Engineer: The target is an (S)-ureidoglycine aminohydrolase cupin domain-containing protein from Alphaproteobacteria, and the sequence may be one domain of it. Target sequence: MSQTPPATTTVVKTIRFDPASAADPSMPTTTREWYADPTGCFKSGFWASAPGRAEIRYDKDELCVILEGVVRLTDGAGDSQTYRAGDTFVIPRGFTGIWETIEPTRKFYAIHRNGGN
The binder is an antibody Fv, numbered sequentially along each chain. Starting heavy-chain and light-chain: VH: QVQLVQSGAEVKKPGSSVKVSCKASGGSFSYSEWGWVRQAPGQGLEWVGSVLPMLRMTNYARKFQGRVTITADKSSNIAYMELTSLRFEDTAVYYCARVTETTDHISPGNVFYFMEVWGQGTTVTVSS VL: QSALTQPPSASGSPGQSVTISCTGTYNNIGGFDYVSWYQQHAGKVPKLMIFEVSKRASGVPDRFSGSKSGNTASLTVSGLQAEDEADYYCSSRVNGEGIDVFGGGTKLTVL

Predicted starting complex, target first:
């Protein structure tokens, strides 16, 4: 009997790095932020992740370039797309779904966020 | 919890090379950044470089570019710093440190970095 | 050359407050919150005191505080005690360059 994760595990914004109850605590990650503009609206850097799974809800646009590994994104309709080394994609603001690191992954990312922080 | 044990003191001649090791116990070696900082006698702390094993990334201070190589062996949990073409001014204590990162739960993607866990240091003396 | 400038020395009497400055640029201090402070007693390894400009590391007494204004970060030691006599270093990460830098250090003397 497959149950959706309890509603109490719903993560507020982005949960890929959040240790909240919806995050997979066995999914080590590391981020090397490289550049942030003075307003904080644009940031870029590098990220790596062990295999694992996280529910994500984006309040930002993220350009991802997979340098190594395999990831899968599943949207709210249940549609999945798998990305491998060399693939470039955007996770748009408002995306809600599941990020799965299938094989240990490295990515370059660039994020645009309204309002800056 | 995480402890860092470095290799023993070295005496080297000018023009030679040295390779210092830093063995990590505890923690997640592959998903951590490992930094190297040196301190010449009577001098301040000087950042040399770092390695991020899973990112396959190394970063070096400009003054060491071309003479330093920092590596990591994930199978043994050992980070290495090799410095070539040694000069008398390279005489120093060389520290490794684990770089801790945190995230800001209010603003996802904000990351902060600091060196909380340090090795005991390795004295490298360059003399003729 | 260090991108971060600290006074070479500072002093105070027991019970007083001392502030140590760390001046950099917009890209390493002013625009970002990457500043950390380290204490080093003679012959010892450095110990993290403050990270993220103003957050105390575990076990650090609250008489140690950090702040910044513009391109200058500050470490303040209030209620100065004899064991606070040490060298103090600021450090930061340089935006867009992938490197860290240290200040030149400040020798704090307790009179």
């Amino acid at each position: 009997m497959s149950q959706t994760p309890p509603a109490t595990t719903t993560v507020v914004k982005t949960i890929r790095f959040d240790p909240a109850s919806a995050a997979d605590p066995s999914m080590p990650t590391t981020t090397r932020e490289w550049y942030a503009d003075p307003t904080g609206c644009f940031k870029s850097g590098f990220w790596a992740s062990a295999p694992g799974r996280a529910e994500i809800r984006y309040d930002k646009d993220e350009l991802c370039v997979i340098l190594e590994g395999v990831v899968r994104l599943t949207d709210g309709a249940g549609d999945s797309q798998t990305y491998r080394a060399g693939d470039t994609f955007v996770i748009p603001r408002g995306f809600t779904g599941i990020w799965e690191t299938i094989e240990p992954t490295r990515k370059f990312y660039a994020i645009h966020r309204n309002g800056g922080n | 919890q995480v402890q860092l044990v470095q290799s023993g003191a070295e005496v080297k001649k000018p023009g030679s090379s040295v390779k210092v090791s830093c063995k990590a116990s505890g923690g997640s070696f592959s998903y951590s950044e490992w930094g190297w900082v040196r301190q010449a006698p009577g001098q301040g702390l000087e950042w040399v470089g770092s390695v991020l094993p899973m990112l396959r990334m190394t970063n070096y201070a400009r003054k060491f570019q071309g003479r330093v190589t920092i590596t990591a062996d994930k199978s043994s949990n050992i980070a290495y710093m090799e410095l070539t073409s040694l000069r008398f001014e390279d005489t120093a204590v060389y520290y490794c440190a684990r770089v801790t990162e945190t995230t800001d739960h209010i603003s996802p993607g904000n990351v902060f970095y600091f060196m909380e866990v340090w090795g005991q240091g390795t004295t490298v003396t360059v003399s003729s | 050359q260090s991108a971060l400038t600290q006074p070479p020395s500072a002093s105070g009497s027991p019970g007083q407050s001392v502030t140590i400055s760390c001046t950099g640029t917009y890209n390493n201090i002013g625009g970002f919150d990457y500043v950390s402070w380290y204490q080093q007693h003679a012959g010892k390894v450095p110990k993290l005191m403050i990270f993220e400009v103003s957050k105390r590391a575990s076990g650090v007494p609250d008489r140690f505080s950090g702040s910044k204004s513009g391109n200058t970060a500050s470490l303040t030691v209030s209620g100065l005690q004899a064991e606070d006599e040490a060298d103090y270093y600021c450090s930061s990460r340089v935006n867009g360059e992938g490197i860290d830098v240290f200040g030149g250090g400040t020798k704090l003397t307790v009179l």
How does this design sit on the target?

Analyst: Across a face built mostly of strands, with both chains in contact. In the model, heavy-chain Tyr31 and Leu55 lie over target Thr30 and Ala48, and Leu55 also reaches target Phe46 and Trp47. Heavy-chain Arg56 pairs with target Glu68, while heavy-chain Glu101 and Tyr113 hydrogen-bond along the target's Thr30 to Glu33 stretch. The light-chain covers target Arg32 to Ala36 and Pro38. Structures and binding outcomes alike are computational estimates; nothing here has been measured.

Engineer: The first trial takes heavy-chain p.Leu55Gln, in CDR-H2. Is this variant expected to keep, gain or lose binding?

Analyst: Likely to keep it, by prediction, so the starting design remains the incumbent. Leu55 packs on target Thr30, Phe46, Trp47 and Ala48. Gln55 still touches all four, and its side chain adds a hydrogen bond to the backbone of Thr30. That polar gain may offset placing an amide beside greasy, aromatic neighbours.

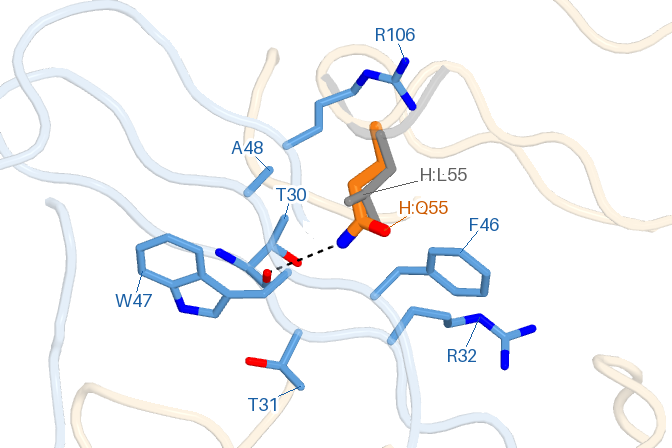
Close-up of heavy-chain p.Leu55Gln, with the old side chain in gray, the new one in orange and target residues, including Thr30, Phe46, Trp47 and Ala48, in blue. Here and below, any dashes link polar atoms that lie close in one sampled model; the text goes by what most predictions agree on, which may be fewer bonds.

Engineer: Next is heavy-chain p.Leu52Ser, also in CDR-H2. Would you expect it to loosen the binder's hold on the target?

Analyst: No, the hold is predicted to tighten, and this variant becomes the incumbent. Leu52 packs on target Arg32; Ser52 makes no steady contact, and neighbouring heavy-chain Leu55 packs on Arg32 instead. One plausible reason is that a greasy side chain suits a charged arginine poorly, so little is lost with it. The contacts alone don't fully account for the gain.

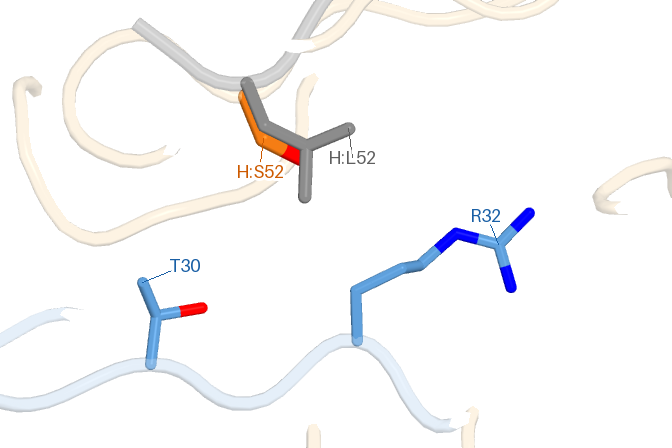
Close-up of heavy-chain p.Leu52Ser beside target Thr30 and Arg32.

Engineer: With Ser52 in place, the trial is heavy-chain p.Met57Phe, in CDR-H2. Is binding preserved, improved or reduced?

Analyst: Reduced, according to the prediction, so the incumbent stands. Met57 packs on target Arg32, Trp34 and Phe46, whereas Phe57 keeps only the first two. Heavy-chain Glu33 gains a salt bridge with Arg32, but light-chain Arg93 stops packing on Arg32 and light-chain Gly96 loses a backbone hydrogen bond to Trp34. Perhaps the bulkier, stiffer ring fits this spot less well than flexible methionine.

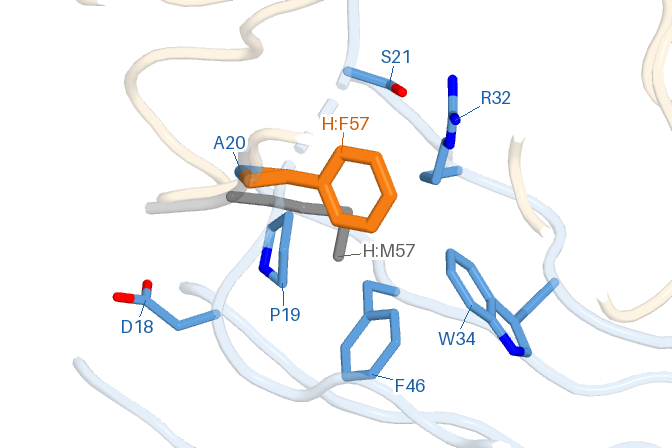
Close-up of heavy-chain p.Met57Phe with target Arg32, Trp34 and Phe46 among the residues drawn.

Engineer: Now heavy-chain p.Arg56Tyr, in CDR-H2. Should we expect binding to be kept, gained or lost?

Analyst: Kept, the model suggests, and the incumbent is unchanged. Arg56 forms a salt bridge with target Glu68 but also sits near target Arg106, which carries the same charge. Tyr56 gives up the salt bridge and the repulsion together, and still packs on Arg106. Those two effects may roughly cancel.

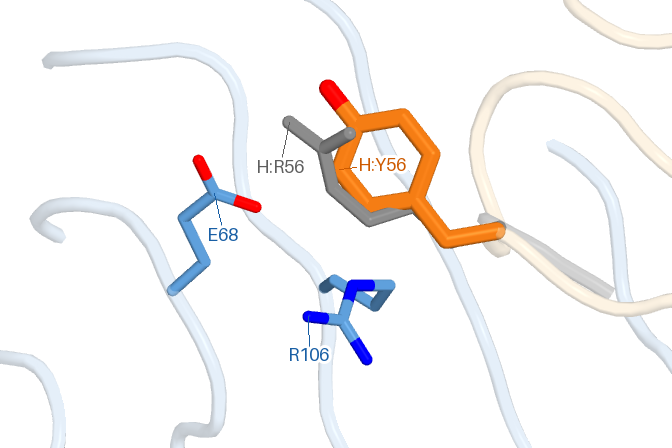
Close-up of heavy-chain p.Arg56Tyr near target Glu68 and Arg106.

Engineer: The next trial moves to the light-chain: p.Ser58Ala, in CDR-L2. Does it loosen the hold?

Analyst: No, the hold is predicted to be unchanged, and the incumbent stays. Neither Ser58 nor Ala58 has a steady contact with the target. A small change at a site outside the modelled contacts would plausibly matter little.

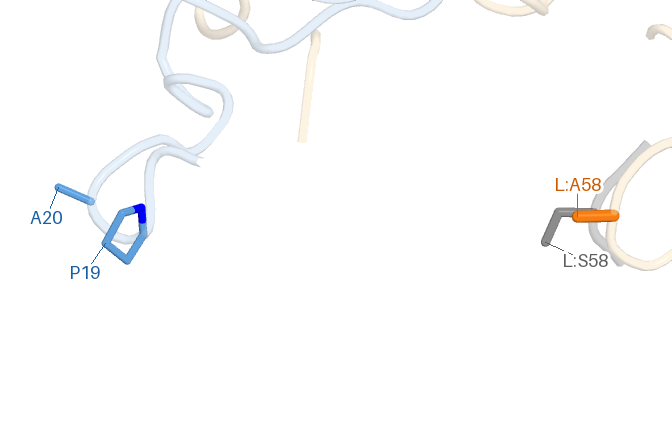
Close-up of light-chain p.Ser58Ala, with target Pro19 and Ala20 drawn.

Engineer: Back to the heavy-chain, in CDR-H3, for p.Ile106Leu. Is binding preserved, improved or reduced?

Analyst: Preserved, as far as the prediction can tell; the incumbent carries on. In the incumbent, Ile106 nestles against target Met27, Ala54, Ile56 and Trp99. Leu106 retains Met27 and Ala54 but not the other two. Both side chains are greasy and similar in size, which may be why the narrower contact costs nothing visible.

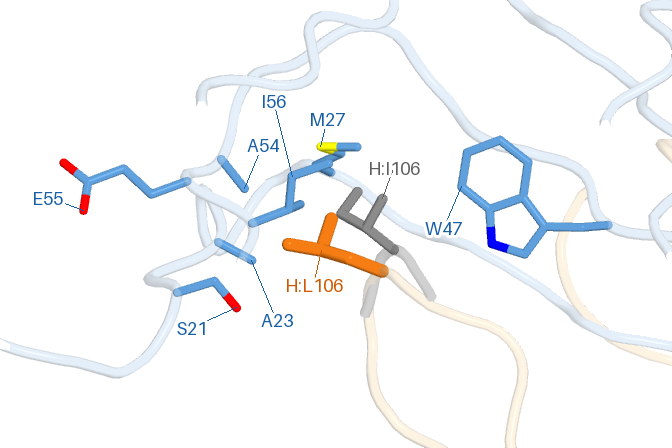
Close-up of heavy-chain p.Ile106Leu with target Met27, Ala54 and Ile56 among the residues drawn.

Engineer: Then heavy-chain p.Tyr31Gln, in CDR-H1. Does the variant keep, gain or lose binding?

Analyst: It is expected to keep it, so the incumbent holds its place. Tyr31 covers target Pro28 through Thr30 and Ala48 through Ala50, and its side chain hydrogen-bonds to the backbone of Ser49 and Ala50. Gln31 covers only Pro28 and Thr29, though it hydrogen-bonds to the backbone of Thr29. Heavy-chain Met54 now packs on Thr30, Ala48 and Ser49, which may make up for the lost ring.

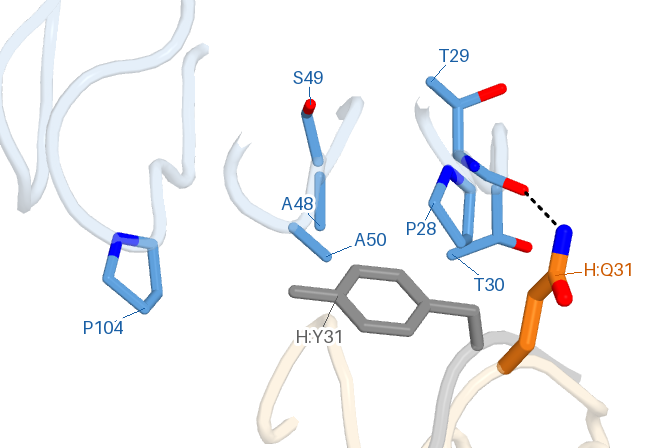
Close-up of heavy-chain p.Tyr31Gln with target Pro28, Thr29, Thr30, Ala48, Ser49 and Ala50 among the residues drawn.

Engineer: Light-chain p.Phe32Lys, in CDR-L1, is the next trial. Would it loosen the hold?

Analyst: The predicted hold is unchanged, and so is the incumbent. Phe32 packs on target Ala36. Lys32 does too, and adds a salt bridge with target Glu33, but it comes close to target Lys43. Attraction to one charge and repulsion from the other may balance out.

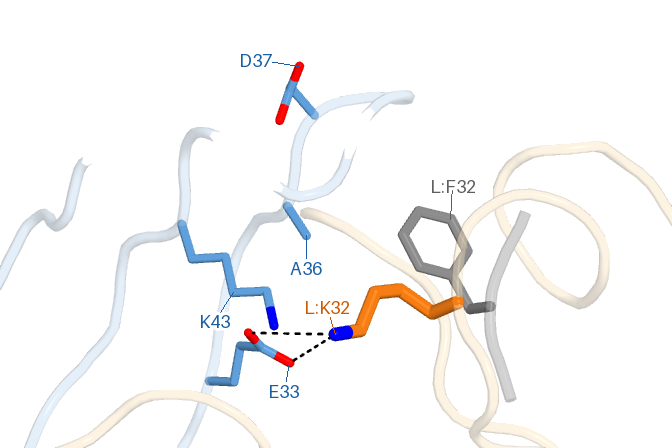
Close-up of light-chain p.Phe32Lys near target Glu33, Ala36 and Lys43.

Engineer: What of light-chain p.Ile99Val, in CDR-L3: is binding preserved, improved or reduced?

Analyst: Preserved, by the model's estimate, with the incumbent kept. Ile99 only grazes target Arg32, and Val99 does the same. The two differ by a single carbon, so a neutral result is unsurprising.

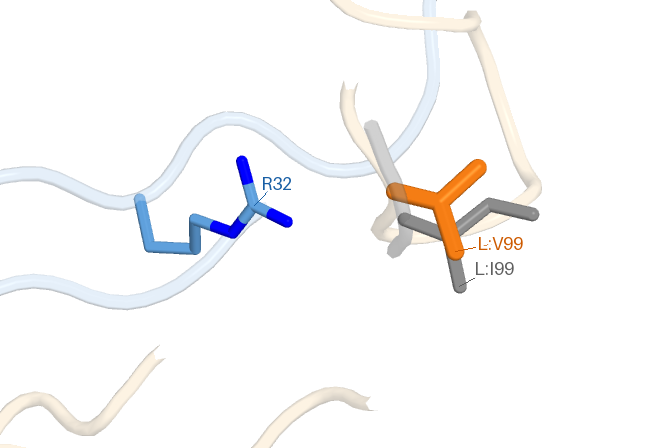
Close-up of light-chain p.Ile99Val beside target Arg32.

Engineer: The following trial is heavy-chain p.Pro108Ala, in CDR-H3. Is binding expected to be kept, gained or lost?

Analyst: Likely kept, and the incumbent remains. Pro108 packs on target Thr31 and Tyr109, and its backbone hydrogen-bonds to target Lys60. Ala108 keeps only Tyr109, and neighbouring heavy-chain Ser107 no longer packs on target Tyr58. The contacts don't explain why this thinning has no predicted cost.

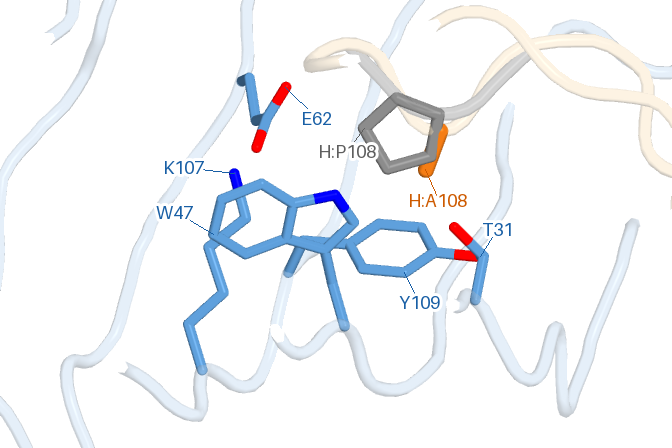
Close-up of heavy-chain p.Pro108Ala with target Thr31 and Tyr109 among the residues drawn.

Engineer: Light-chain p.Gly98Leu, in CDR-L3, puts a side chain where there was none. Does that loosen the hold?

Analyst: Not by prediction: the hold is about the same, and the incumbent stays. Gly98 offers a backbone hydrogen bond to target Arg32. Leu98 keeps it and packs on Arg32 and Trp34. Meanwhile, heavy-chain Tyr113 loses its hydrogen bonds to the backbone of Thr31 and Glu33, and heavy-chain Asn110 loses the one to Lys43. The added packing may pay for those losses.

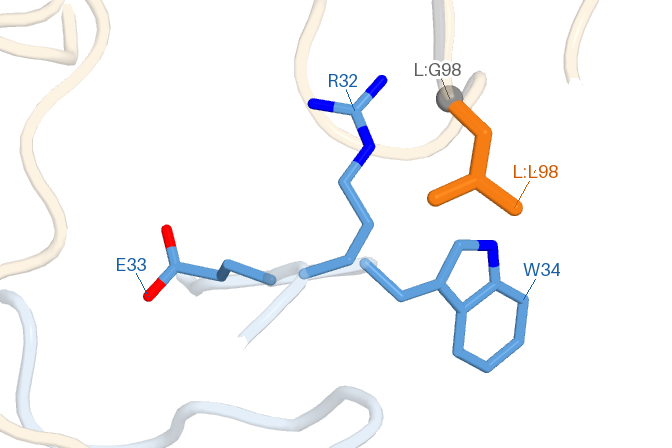
Close-up of light-chain p.Gly98Leu with target Arg32, Glu33 and Trp34.

Engineer: Heavy-chain position 56 comes up again, this time as p.Arg56His. Is binding preserved, improved or reduced?

Analyst: The prediction is that it is preserved, leaving the incumbent as it was. His56 drops the salt bridge with target Glu68 but packs on target Arg106 and hydrogen-bonds to it. As with Tyr56, losing the attraction to Glu68 may be offset by easing the charge clash with Arg106.

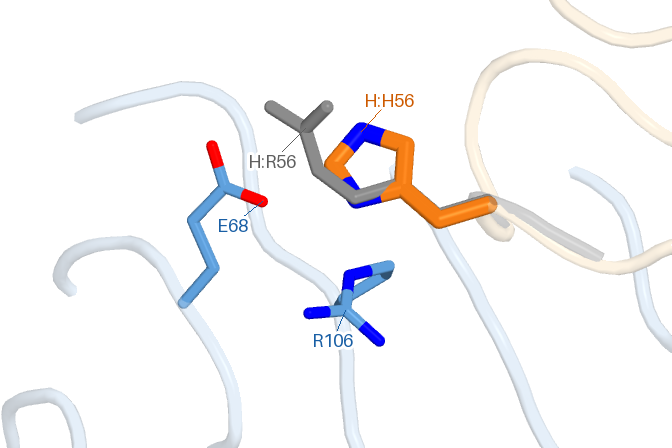
Close-up of heavy-chain p.Arg56His near target Glu68 and Arg106.

Engineer: Now heavy-chain p.Tyr113Ile, in CDR-H3. Does it keep, gain or lose binding?

Analyst: Likely to lose it, so the incumbent is retained. Tyr113's side chain hydrogen-bonds to the backbone of target Thr31 and Glu33; Ile113 has no steady contact. Isoleucine cannot form such bonds, which probably contributes. It may not be the whole story, since light-chain p.Gly98Leu also lost them without a predicted penalty. Here, heavy-chain Val111 also stops packing on Thr31.

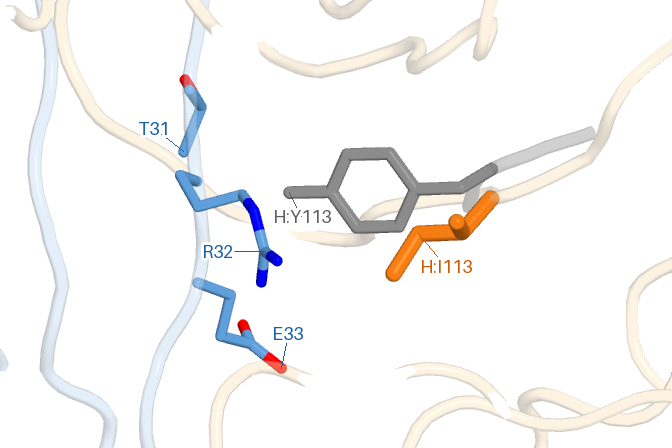
Close-up of heavy-chain p.Tyr113Ile with target Thr31, Arg32 and Glu33.

Engineer: And heavy-chain p.Thr103Gly, in CDR-H3: would that loosen the hold?

Analyst: No, it is predicted to tighten it, and this variant becomes the incumbent. Thr103 makes only slight contact with target Thr31, and Gly103 makes none. Elsewhere on the heavy-chain, Pro108 now packs on target Glu62, Gly109 gains a backbone hydrogen bond to Lys43, and Tyr113 packs on Thr31. Leu55 lets go of Arg32, and Ile106 of Ile56 and Trp99. Glycine's flexibility may let the loop settle differently, but the mixed contacts don't prove it.

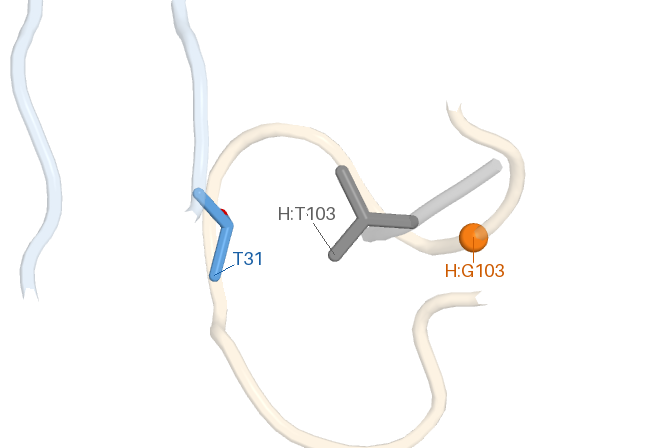
Close-up of heavy-chain p.Thr103Gly beside target Thr31.

Engineer: Where does that leave the design?

Analyst: That was the last trial, so the incumbent is the overall best. It carries heavy-chain p.Leu52Ser/p.Thr103Gly and is predicted to bind far better than the starting design, though the modelled interface earns only moderate confidence. Final heavy-chain and light-chain: VH: QVQLVQSGAEVKKPGSSVKVSCKASGGSFSYSEWGWVRQAPGQGLEWVGSVSPMLRMTNYARKFQGRVTITADKSSNIAYMELTSLRFEDTAVYYCARVTETGDHISPGNVFYFMEVWGQGTTVTVSS VL: QSALTQPPSASGSPGQSVTISCTGTYNNIGGFDYVSWYQQHAGKVPKLMIFEVSKRASGVPDRFSGSKSGNTASLTVSGLQAEDEADYYCSSRVNGEGIDVFGGGTKLTVL

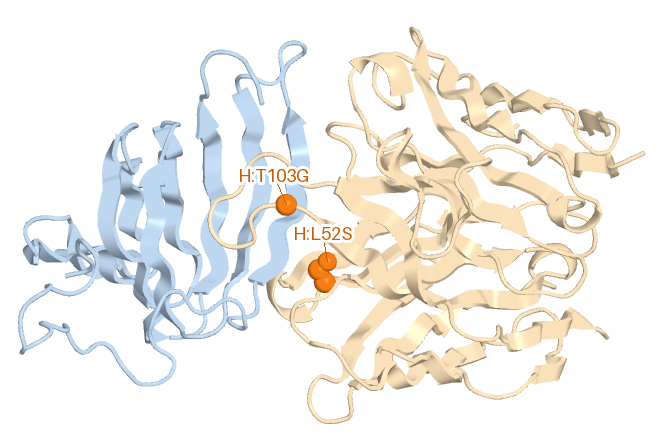
The whole final complex, with the target in pale blue, the binder in pale orange and the side chains that differ from the start as orange spheres.

Engineer: What does this target want from a binder?

Analyst: The predictions favor a heavy-chain that lies along target Thr30 to Glu33 and over Phe46 to Ala48, with the light-chain covering Arg32 to Ala36. At heavy-chain position 113, keep tyrosine, which can both pack and hydrogen-bond; isoleucine fares worse. At 57, flexible methionine is favored over phenylalanine beside Arg32, Trp34 and Phe46.

At 52, small, polar serine is preferred to leucine facing Arg32, and at 103 glycine is preferred to threonine. Neither gain comes from a new contact by the changed residue itself, so a side chain that adds little may be worth trimming.

Other positions look forgiving. Heavy-chain 55 accepts leucine or glutamine, 31 tyrosine or glutamine, and 106 isoleucine or leucine. Position 56 takes arginine, tyrosine or histidine, so the salt bridge with Glu68 seems dispensable. Light-chain 32 tolerates phenylalanine or lysine. Heavy-chain Glu101 and light-chain Asn95 also hydrogen-bond to the target in the model, but no trial tests them.

What to avoid, then, is a stiff ring at 57, a side chain at 113 that cannot hydrogen-bond, and the assumption that more contacts mean tighter binding.